Target, PTS lactose/cellobiose transporter subunit IIA: MGEKVNEEQEKLNRDDLNEISMQVILHAGNAREQLLNILDKLADPVFDQATIEADFNKAKKELNEAHSKQTAMIQKEAEGEFIPYSVLFVHSQDTLMTIQSELLMTEKMIKIVRSLRNG

Starting antibody Fv, with heavy and light chains each numbered sequentially: VH: QVQLVQSGAEVKKPGASVKVSCKASGYTSTYFVMNWMRQAPGQGLEWMGWILSYIGLTTYADKFQGRVTFTLDTSISTAYMELSRLRSDDTAVYYCARVELHEDGVGLHYWGQGTLVTVSS VL: DVVMTQSPLSLPVTLGQPASISCRSSQSLFNSFLGNLLHWYLQKPGQSPQLLIYLASNRASGVPDRFSGSGSGTDFTLKISRVEAEDVGVYYCMQDKRTPYTFGQGTKLEIK

All structures and outcomes here are computed predictions, untested by experiment.

## Mutant 1

Problem: Heavy Tyr31 rests against target Ile25 and Gly29 and hydrogen-bonds to Arg32; heavy Leu101 touches target Asn30. What follows from heavy Tyr31 to Asp plus Leu101 to Tyr?

Solution: The modelled interface deteriorates sharply, so the starting design remains the incumbent, the best so far. No reliable pose emerges to show why.

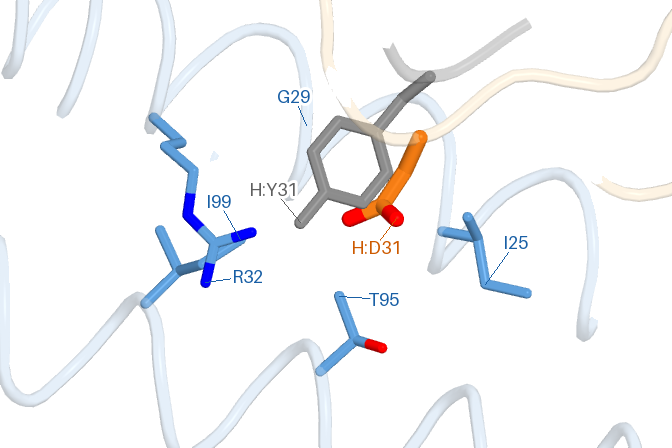
Heavy Tyr31 to Asp (old side chain gray, new orange) beside target Ile25, Gly29 and Arg32 (blue). These views use one predicted model apiece and draw its polar contacts as dashes; the discussion ignores those that don't recur across predictions.

## Mutant 2

Problem: Heavy Ser29 touches target Glu33, and heavy Ile55 target His91. Do heavy Ser29 to Tyr and Ile55 to Val help?

Solution: Predicted binding is essentially unchanged. The tyrosine adds target Asn30 while the shorter valine only grazes His91, possibly an even trade.

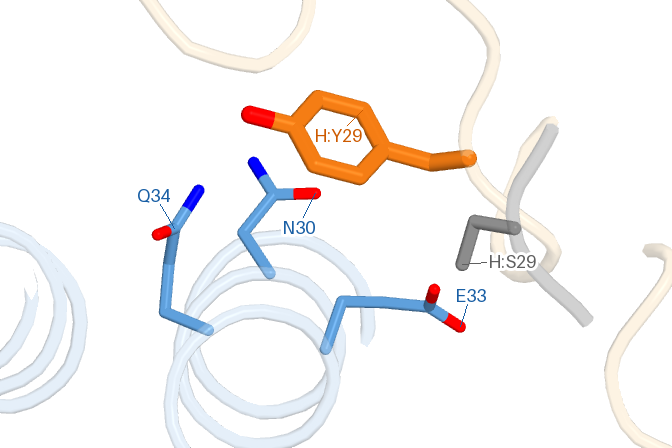
Heavy Ser29 to Tyr, near target Asn30 and Glu33.

## Mutant 3

Problem: Heavy Tyr31 hydrogen-bonds to target Arg32, and light Arg98 salt-bridges target Asp16. How does heavy Tyr31 to Leu with light Arg98 to Tyr fare?

Solution: Predicted binding is greatly reduced. Losing both polar links may be responsible, but the pose is too uncertain to tell.

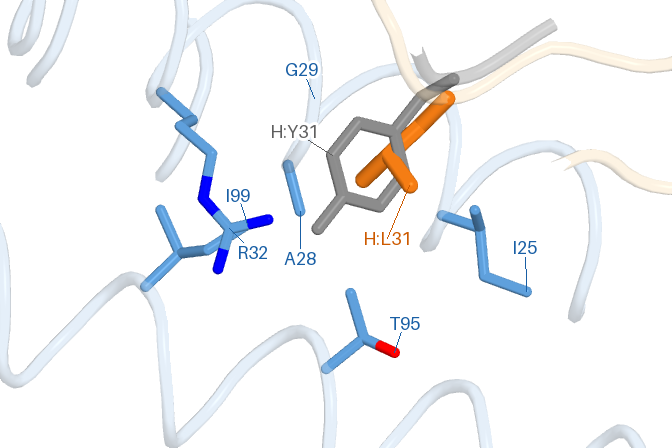
Heavy Tyr31 to Leu, near target Ile25, Gly29 and Arg32.

## Mutant 4

Problem: What does heavy Tyr31 to Trp do alone, against target Ile25, Gly29 and Arg32?

Solution: It is predicted to be harmless. Broader packing, now including target Glu33 and Thr95, may offset lost hydrogen bonds to Arg32 and, from heavy Thr30, to target Glu33.

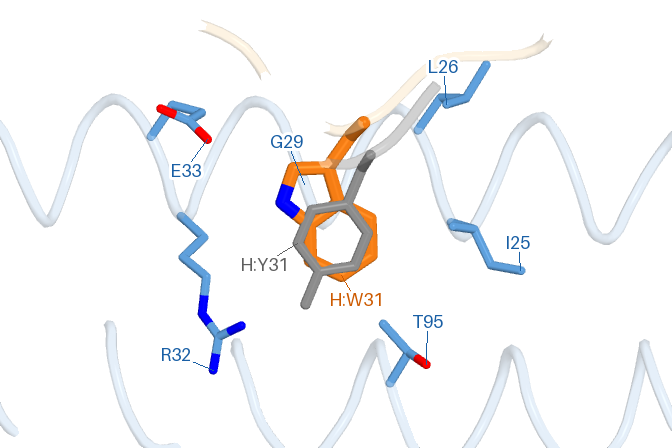
Heavy Tyr31 to Trp, near target Arg32, Glu33 and Thr95.

## Mutant 5

Problem: Light Thr99 hydrogen-bonds to target Asp15 through backbone and side chain. What about light Thr99 to Tyr?

Solution: The modelled interface holds steady. Tyrosine keeps the backbone bond, leans on target Asp15 and hydrogen-bonds to Glu19, apparently an equivalent arrangement.

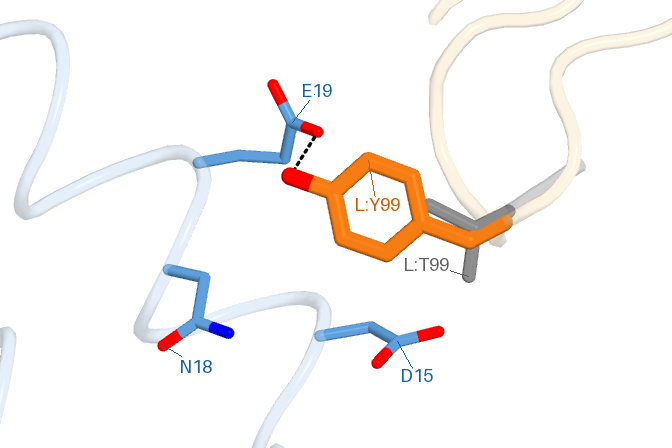
Light Thr99 to Tyr, near target Asp15 and Glu19.

## Mutant 6

Problem: Light Gln27 has no stable contact; light Lys97 skims target Asp15, Asp16 and Glu19. Do light Gln27 to Trp and Lys97 to Tyr matter?

Solution: They are predicted to be very harmful, leaving no dependable pose. Removing a positive charge beside this acidic patch may contribute.

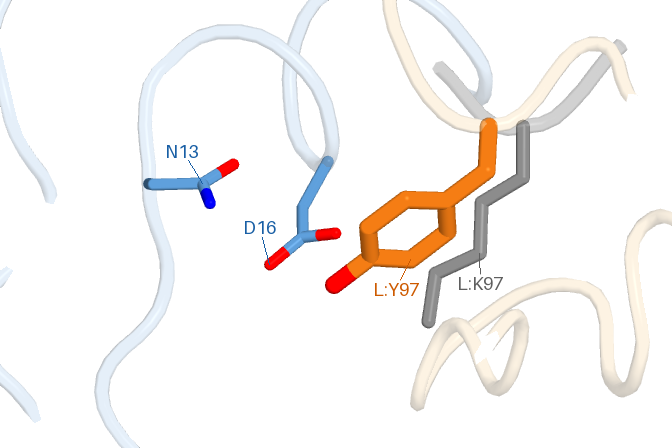
Light Lys97 to Tyr, near target Asn13 and Asp16.

## Mutant 7

Problem: The backbone of heavy Gly105 hydrogen-bonds to target Gln23. What does heavy Gly105 to Thr change?

Solution: Predicted binding stays about level. Threonine makes no lasting contact, suggesting that the bond is dispensable.

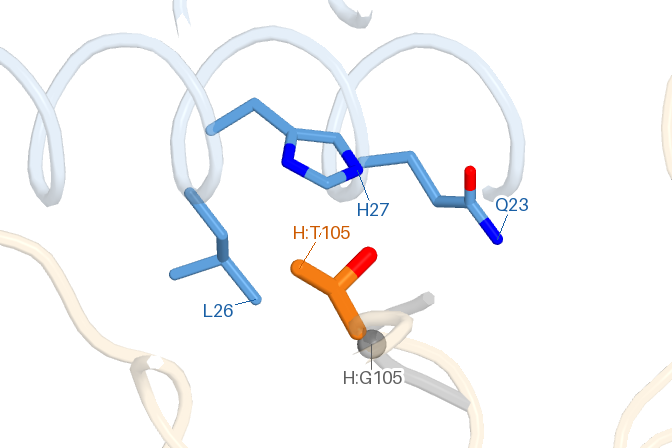
Heavy Gly105 to Thr, near target Gln23, Leu26 and His27.

## Mutant 8

Problem: In CDR-L1, light Phe33 lies against target Leu12, Ile20, Ala72, Met73 and Lys76. How does light Phe33 to Val fare?

Solution: The modelled interface improves, making this the incumbent. Valine trades target Leu12 for Lys69, light Asn31 reaches target Ile20, and light Ser32 hydrogen-bonds to target Lys76. The smaller side chain probably lets the loop settle against the helices.

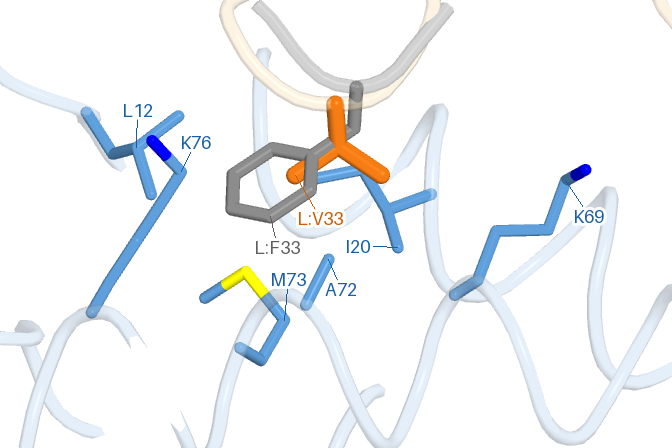
Light Phe33 to Val, near target Ile20, Lys69 and Lys76.

## Mutant 9

Problem: Light Phe30 brushes target Glu8 and Glu10. Does light Phe30 to Ile help?

Solution: Predicted binding is practically unchanged, although light Asn31 gains a hydrogen bond to the backbone of target Asp16. Isoleucine only skims target Glu10, so the position seems peripheral.

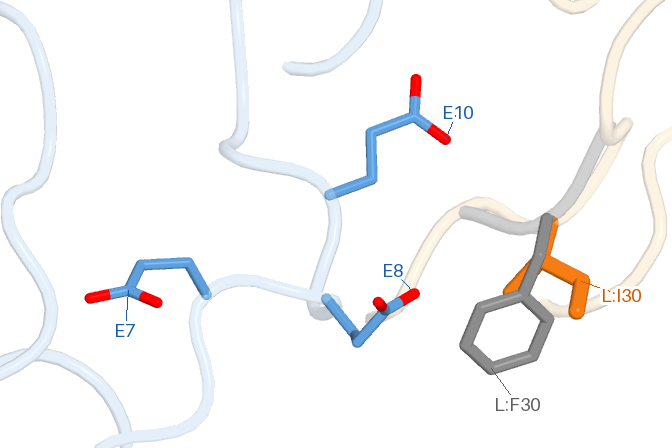
Light Phe30 to Ile, near target Glu8 and Glu10.

## Mutant 10

Problem: Heavy Tyr54 touches target Ile25 and His91 and hydrogen-bonds to Thr95; heavy Val99 currently lacks a stable contact. What follows from heavy Tyr54 to Asp plus Val99 to Leu?

Solution: The pair is predicted to boost binding and is carried forward. Aspartate keeps the packing and switches its hydrogen bond to target His91, while the longer leucine reaches hydrophobic Leu26. Either could explain the gain.

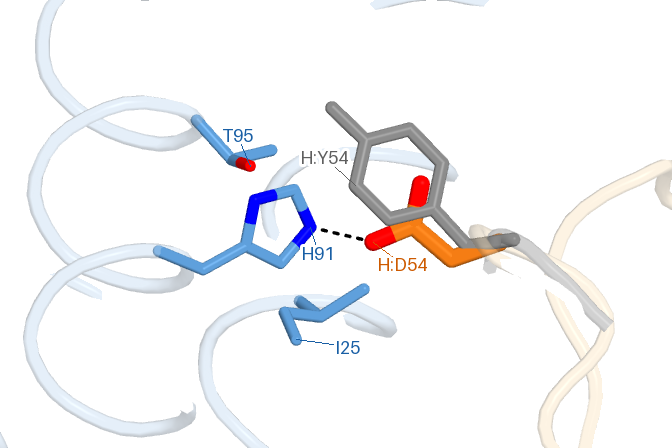
Heavy Tyr54 to Asp, near target Ile25, His91 and Thr95.

## Mutant 11

Problem: Heavy Thr28 grazes target Glu33, while heavy Tyr31 and light Tyr101 hydrogen-bond to target Arg32 and Glu19, respectively. What about heavy Thr28 to Asn, heavy Tyr31 to Leu and light Tyr101 to His?

Solution: The modelled interaction gets weaker. Asparagine stays marginal, leucine touches target Ile25 and Gly29 without bonding Arg32, and histidine keeps only the hydrogen bond to Glu19. Losing either tyrosine may be costly.

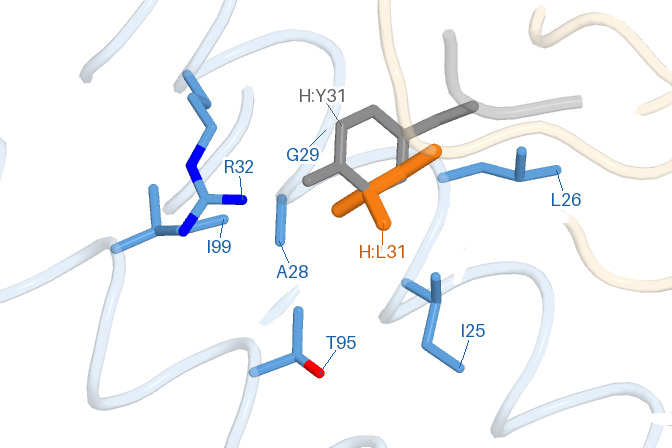
Heavy Tyr31 to Leu, near target Ile25, Gly29 and Arg32.

## Mutant 12

Problem: Heavy Thr30 hydrogen-bonds to target Glu33; heavy Leu101 touches target Gln23, Leu26 and His27; heavy His102 has no regular partner. How do heavy Thr30 to Pro, Leu101 to Ala and His102 to Thr fare?

Solution: Predicted binding is improved, and all three join the incumbent. Proline rests on target Glu33, and threonine stays unengaged. Alanine retains target Leu26 and His27 and gains a backbone hydrogen bond to Asn30, perhaps seating CDR-H3 better, though no edit is isolated.

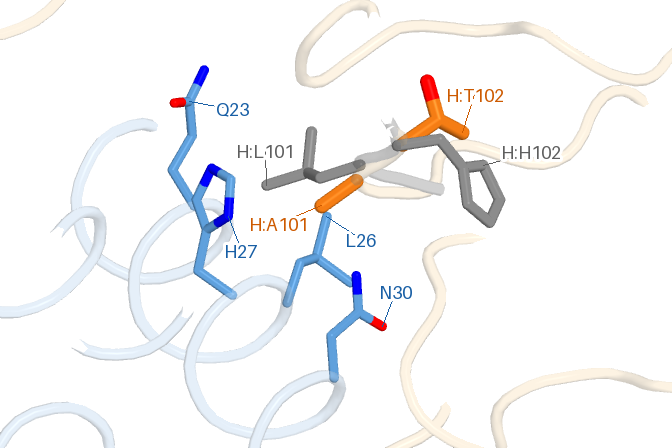
Heavy Leu101 to Ala and His102 to Thr, near target Leu26, His27 and Asn30.

## Mutant 13

Problem: Heavy Tyr31 now lies against target Leu26, Gly29 and Arg32, hydrogen-bonding to the last. What does heavy Tyr31 to Leu do alone?

Solution: It is predicted to diminish binding. Leucine touches only target Ile25 and Gly29, apparently offering neither tyrosine's hydrogen bond nor tryptophan's breadth.

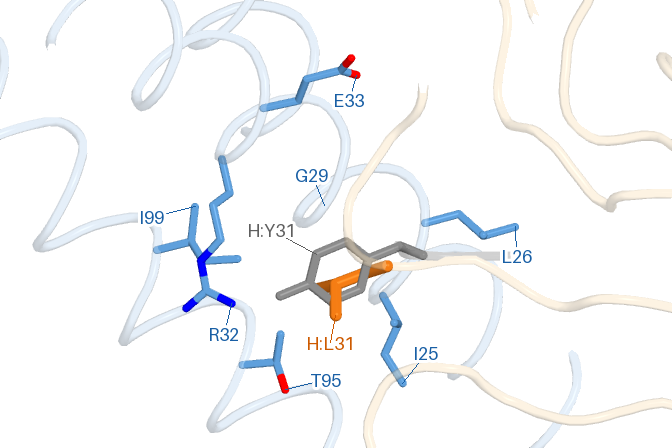
Heavy Tyr31 to Leu, near target Leu26, Gly29 and Arg32.

## Mutant 14

Problem: Heavy Leu99 and Ala101 both touch target Leu26, and light Tyr101 hydrogen-bonds to target Glu19. What follows from heavy Leu99 to Ile, heavy Ala101 to Gly and light Tyr101 to Phe?

Solution: The modelled interface deteriorates. Isoleucine scarcely reaches target Leu26, glycine keeps only the backbone bond to Asn30, and phenylalanine lacks the hydroxyl for Glu19. These losses plausibly add up.

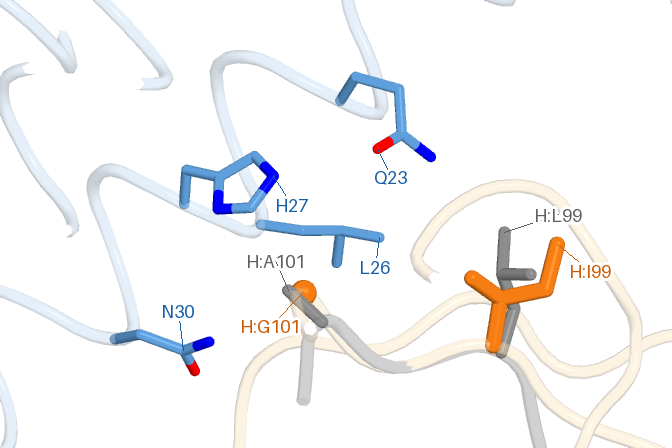
Heavy Ala101 to Gly and Leu99 to Ile, near target Leu26, His27 and Asn30.

## Mutant 15

Problem: Heavy Glu100 grazes target Leu26, heavy Ala101 engages target Leu26, His27 and Asn30, and light Leu37 skims target Glu19. Do heavy Glu100 to Ile, heavy Ala101 to Ser and light Leu37 to Tyr help?

Solution: Predicted binding is reduced. Isoleucine stays marginal, and serine hydrogen-bonds to target His27 and Glu62 instead of Asn30. The new tyrosine takes over light Tyr101's packing against target Glu19, and light Lys97 loses its salt bridge to target Asp16. The disruption may outweigh the new contacts.

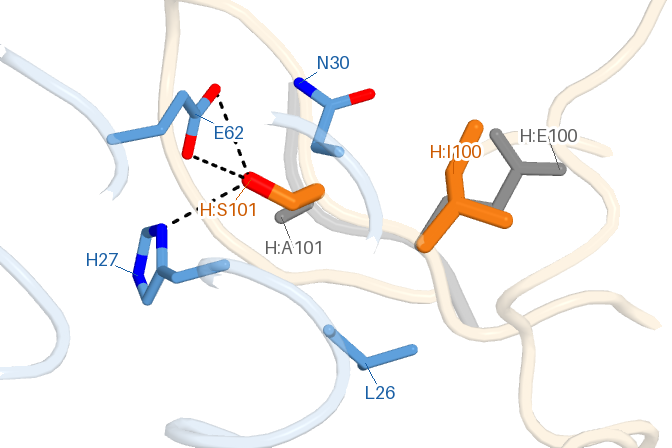
Heavy Ala101 to Ser and Glu100 to Ile, near target Leu26, His27 and Glu62.

## Mutant 16

Problem: Heavy Ala101 engages target Leu26, His27 and Asn30; light Arg98 contacts target Asn13, Asp15 and Asp16. What about heavy Ala101 to Val with light Arg98 to Ser?

Solution: Together they are predicted to be harmless. Valine preserves alanine's contacts and serine hydrogen-bonds to target Asp15, so arginine's salt bridge seems replaceable.

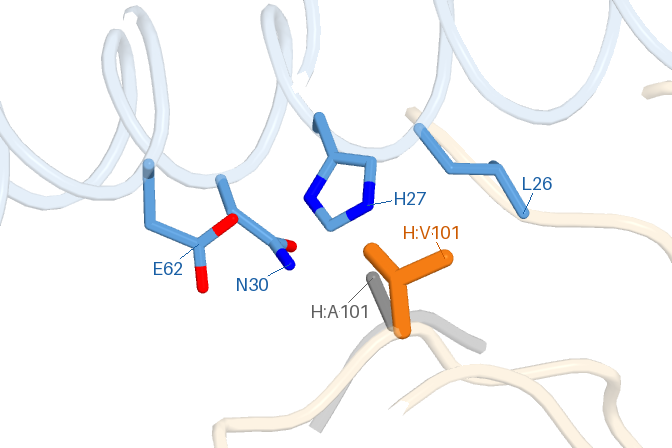
Heavy Ala101 to Val, near target Leu26, His27 and Asn30.

## Mutant 17

Problem: Heavy Tyr31 and light Thr99 hydrogen-bond to target Arg32 and Asp15, respectively; light Leu37 brushes target Glu19. How do heavy Tyr31 to Asp, light Leu37 to Lys and light Thr99 to His fare?

Solution: Predicted binding is roughly unchanged, and the incumbent stays. Aspartate touches target Ile25 and Leu26, and histidine keeps the backbone bond to Asp15. Lysine salt-bridges target Glu19, possibly compensating for the lost tyrosine.

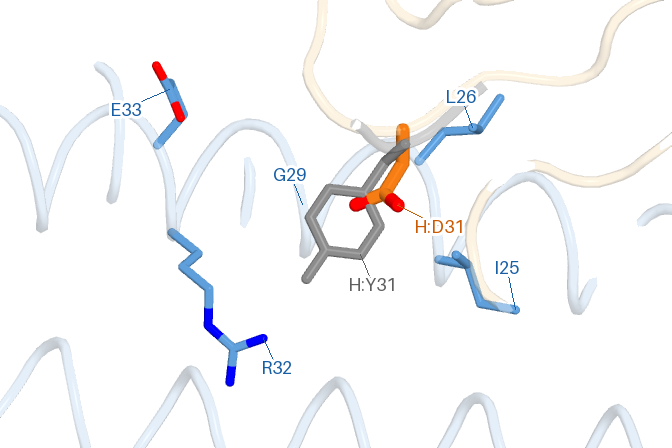
Heavy Tyr31 to Asp, near target Ile25, Leu26 and Arg32.

## What the predictions favor

The best design is mutant 12, with predicted binding far better than the start's: VH: QVQLVQSGAEVKKPGASVKVSCKASGYTSPYFVMNWMRQAPGQGLEWMGWILSDIGLTTYADKFQGRVTFTLDTSISTAYMELSRLRSDDTAVYYCARLEATEDGVGLHYWGQGTLVTVSS VL: DVVMTQSPLSLPVTLGQPASISCRSSQSLFNSVLGNLLHWYLQKPGQSPQLLIYLASNRASGVPDRFSGSGSGTDFTLKISRVEAEDVGVYYCMQDKRTPYTFGQGTKLEIK

It carries light Phe33 to Val and the heavy edits Thr30 to Pro, Tyr54 to Asp, Val99 to Leu, Leu101 to Ala and His102 to Thr.

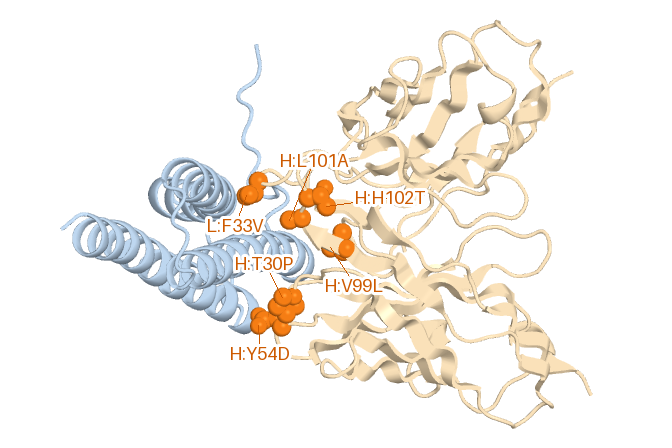
The final complex, target pale blue and binder pale orange, with changed side chains as orange spheres.

Along the target helix from Met22 to Glu33, the predictions favor an aromatic residue at heavy 31, leucine at heavy 99 and a small hydrophobic residue, alanine or valine, at heavy 101. Heavy Val33 and Trp50 cover target Met22, while heavy Asp54 gives target His91 a polar partner. The preferences at heavy 54, 99 and 101 rest on combined edits.

On the light chain, they favor compact valine at 33, tyrosine at 101 to hydrogen-bond to target Glu19, and probably lysine at 97 beside target Asp16. Light 99 tolerates substitutions that keep its backbone bond to target Asp15.

The predictions argue against leucine at heavy 31 and, less certainly, against thinning the packing around target Leu26 or removing polar partners of the acidic Asp15, Asp16 and Glu19 patch without replacing them.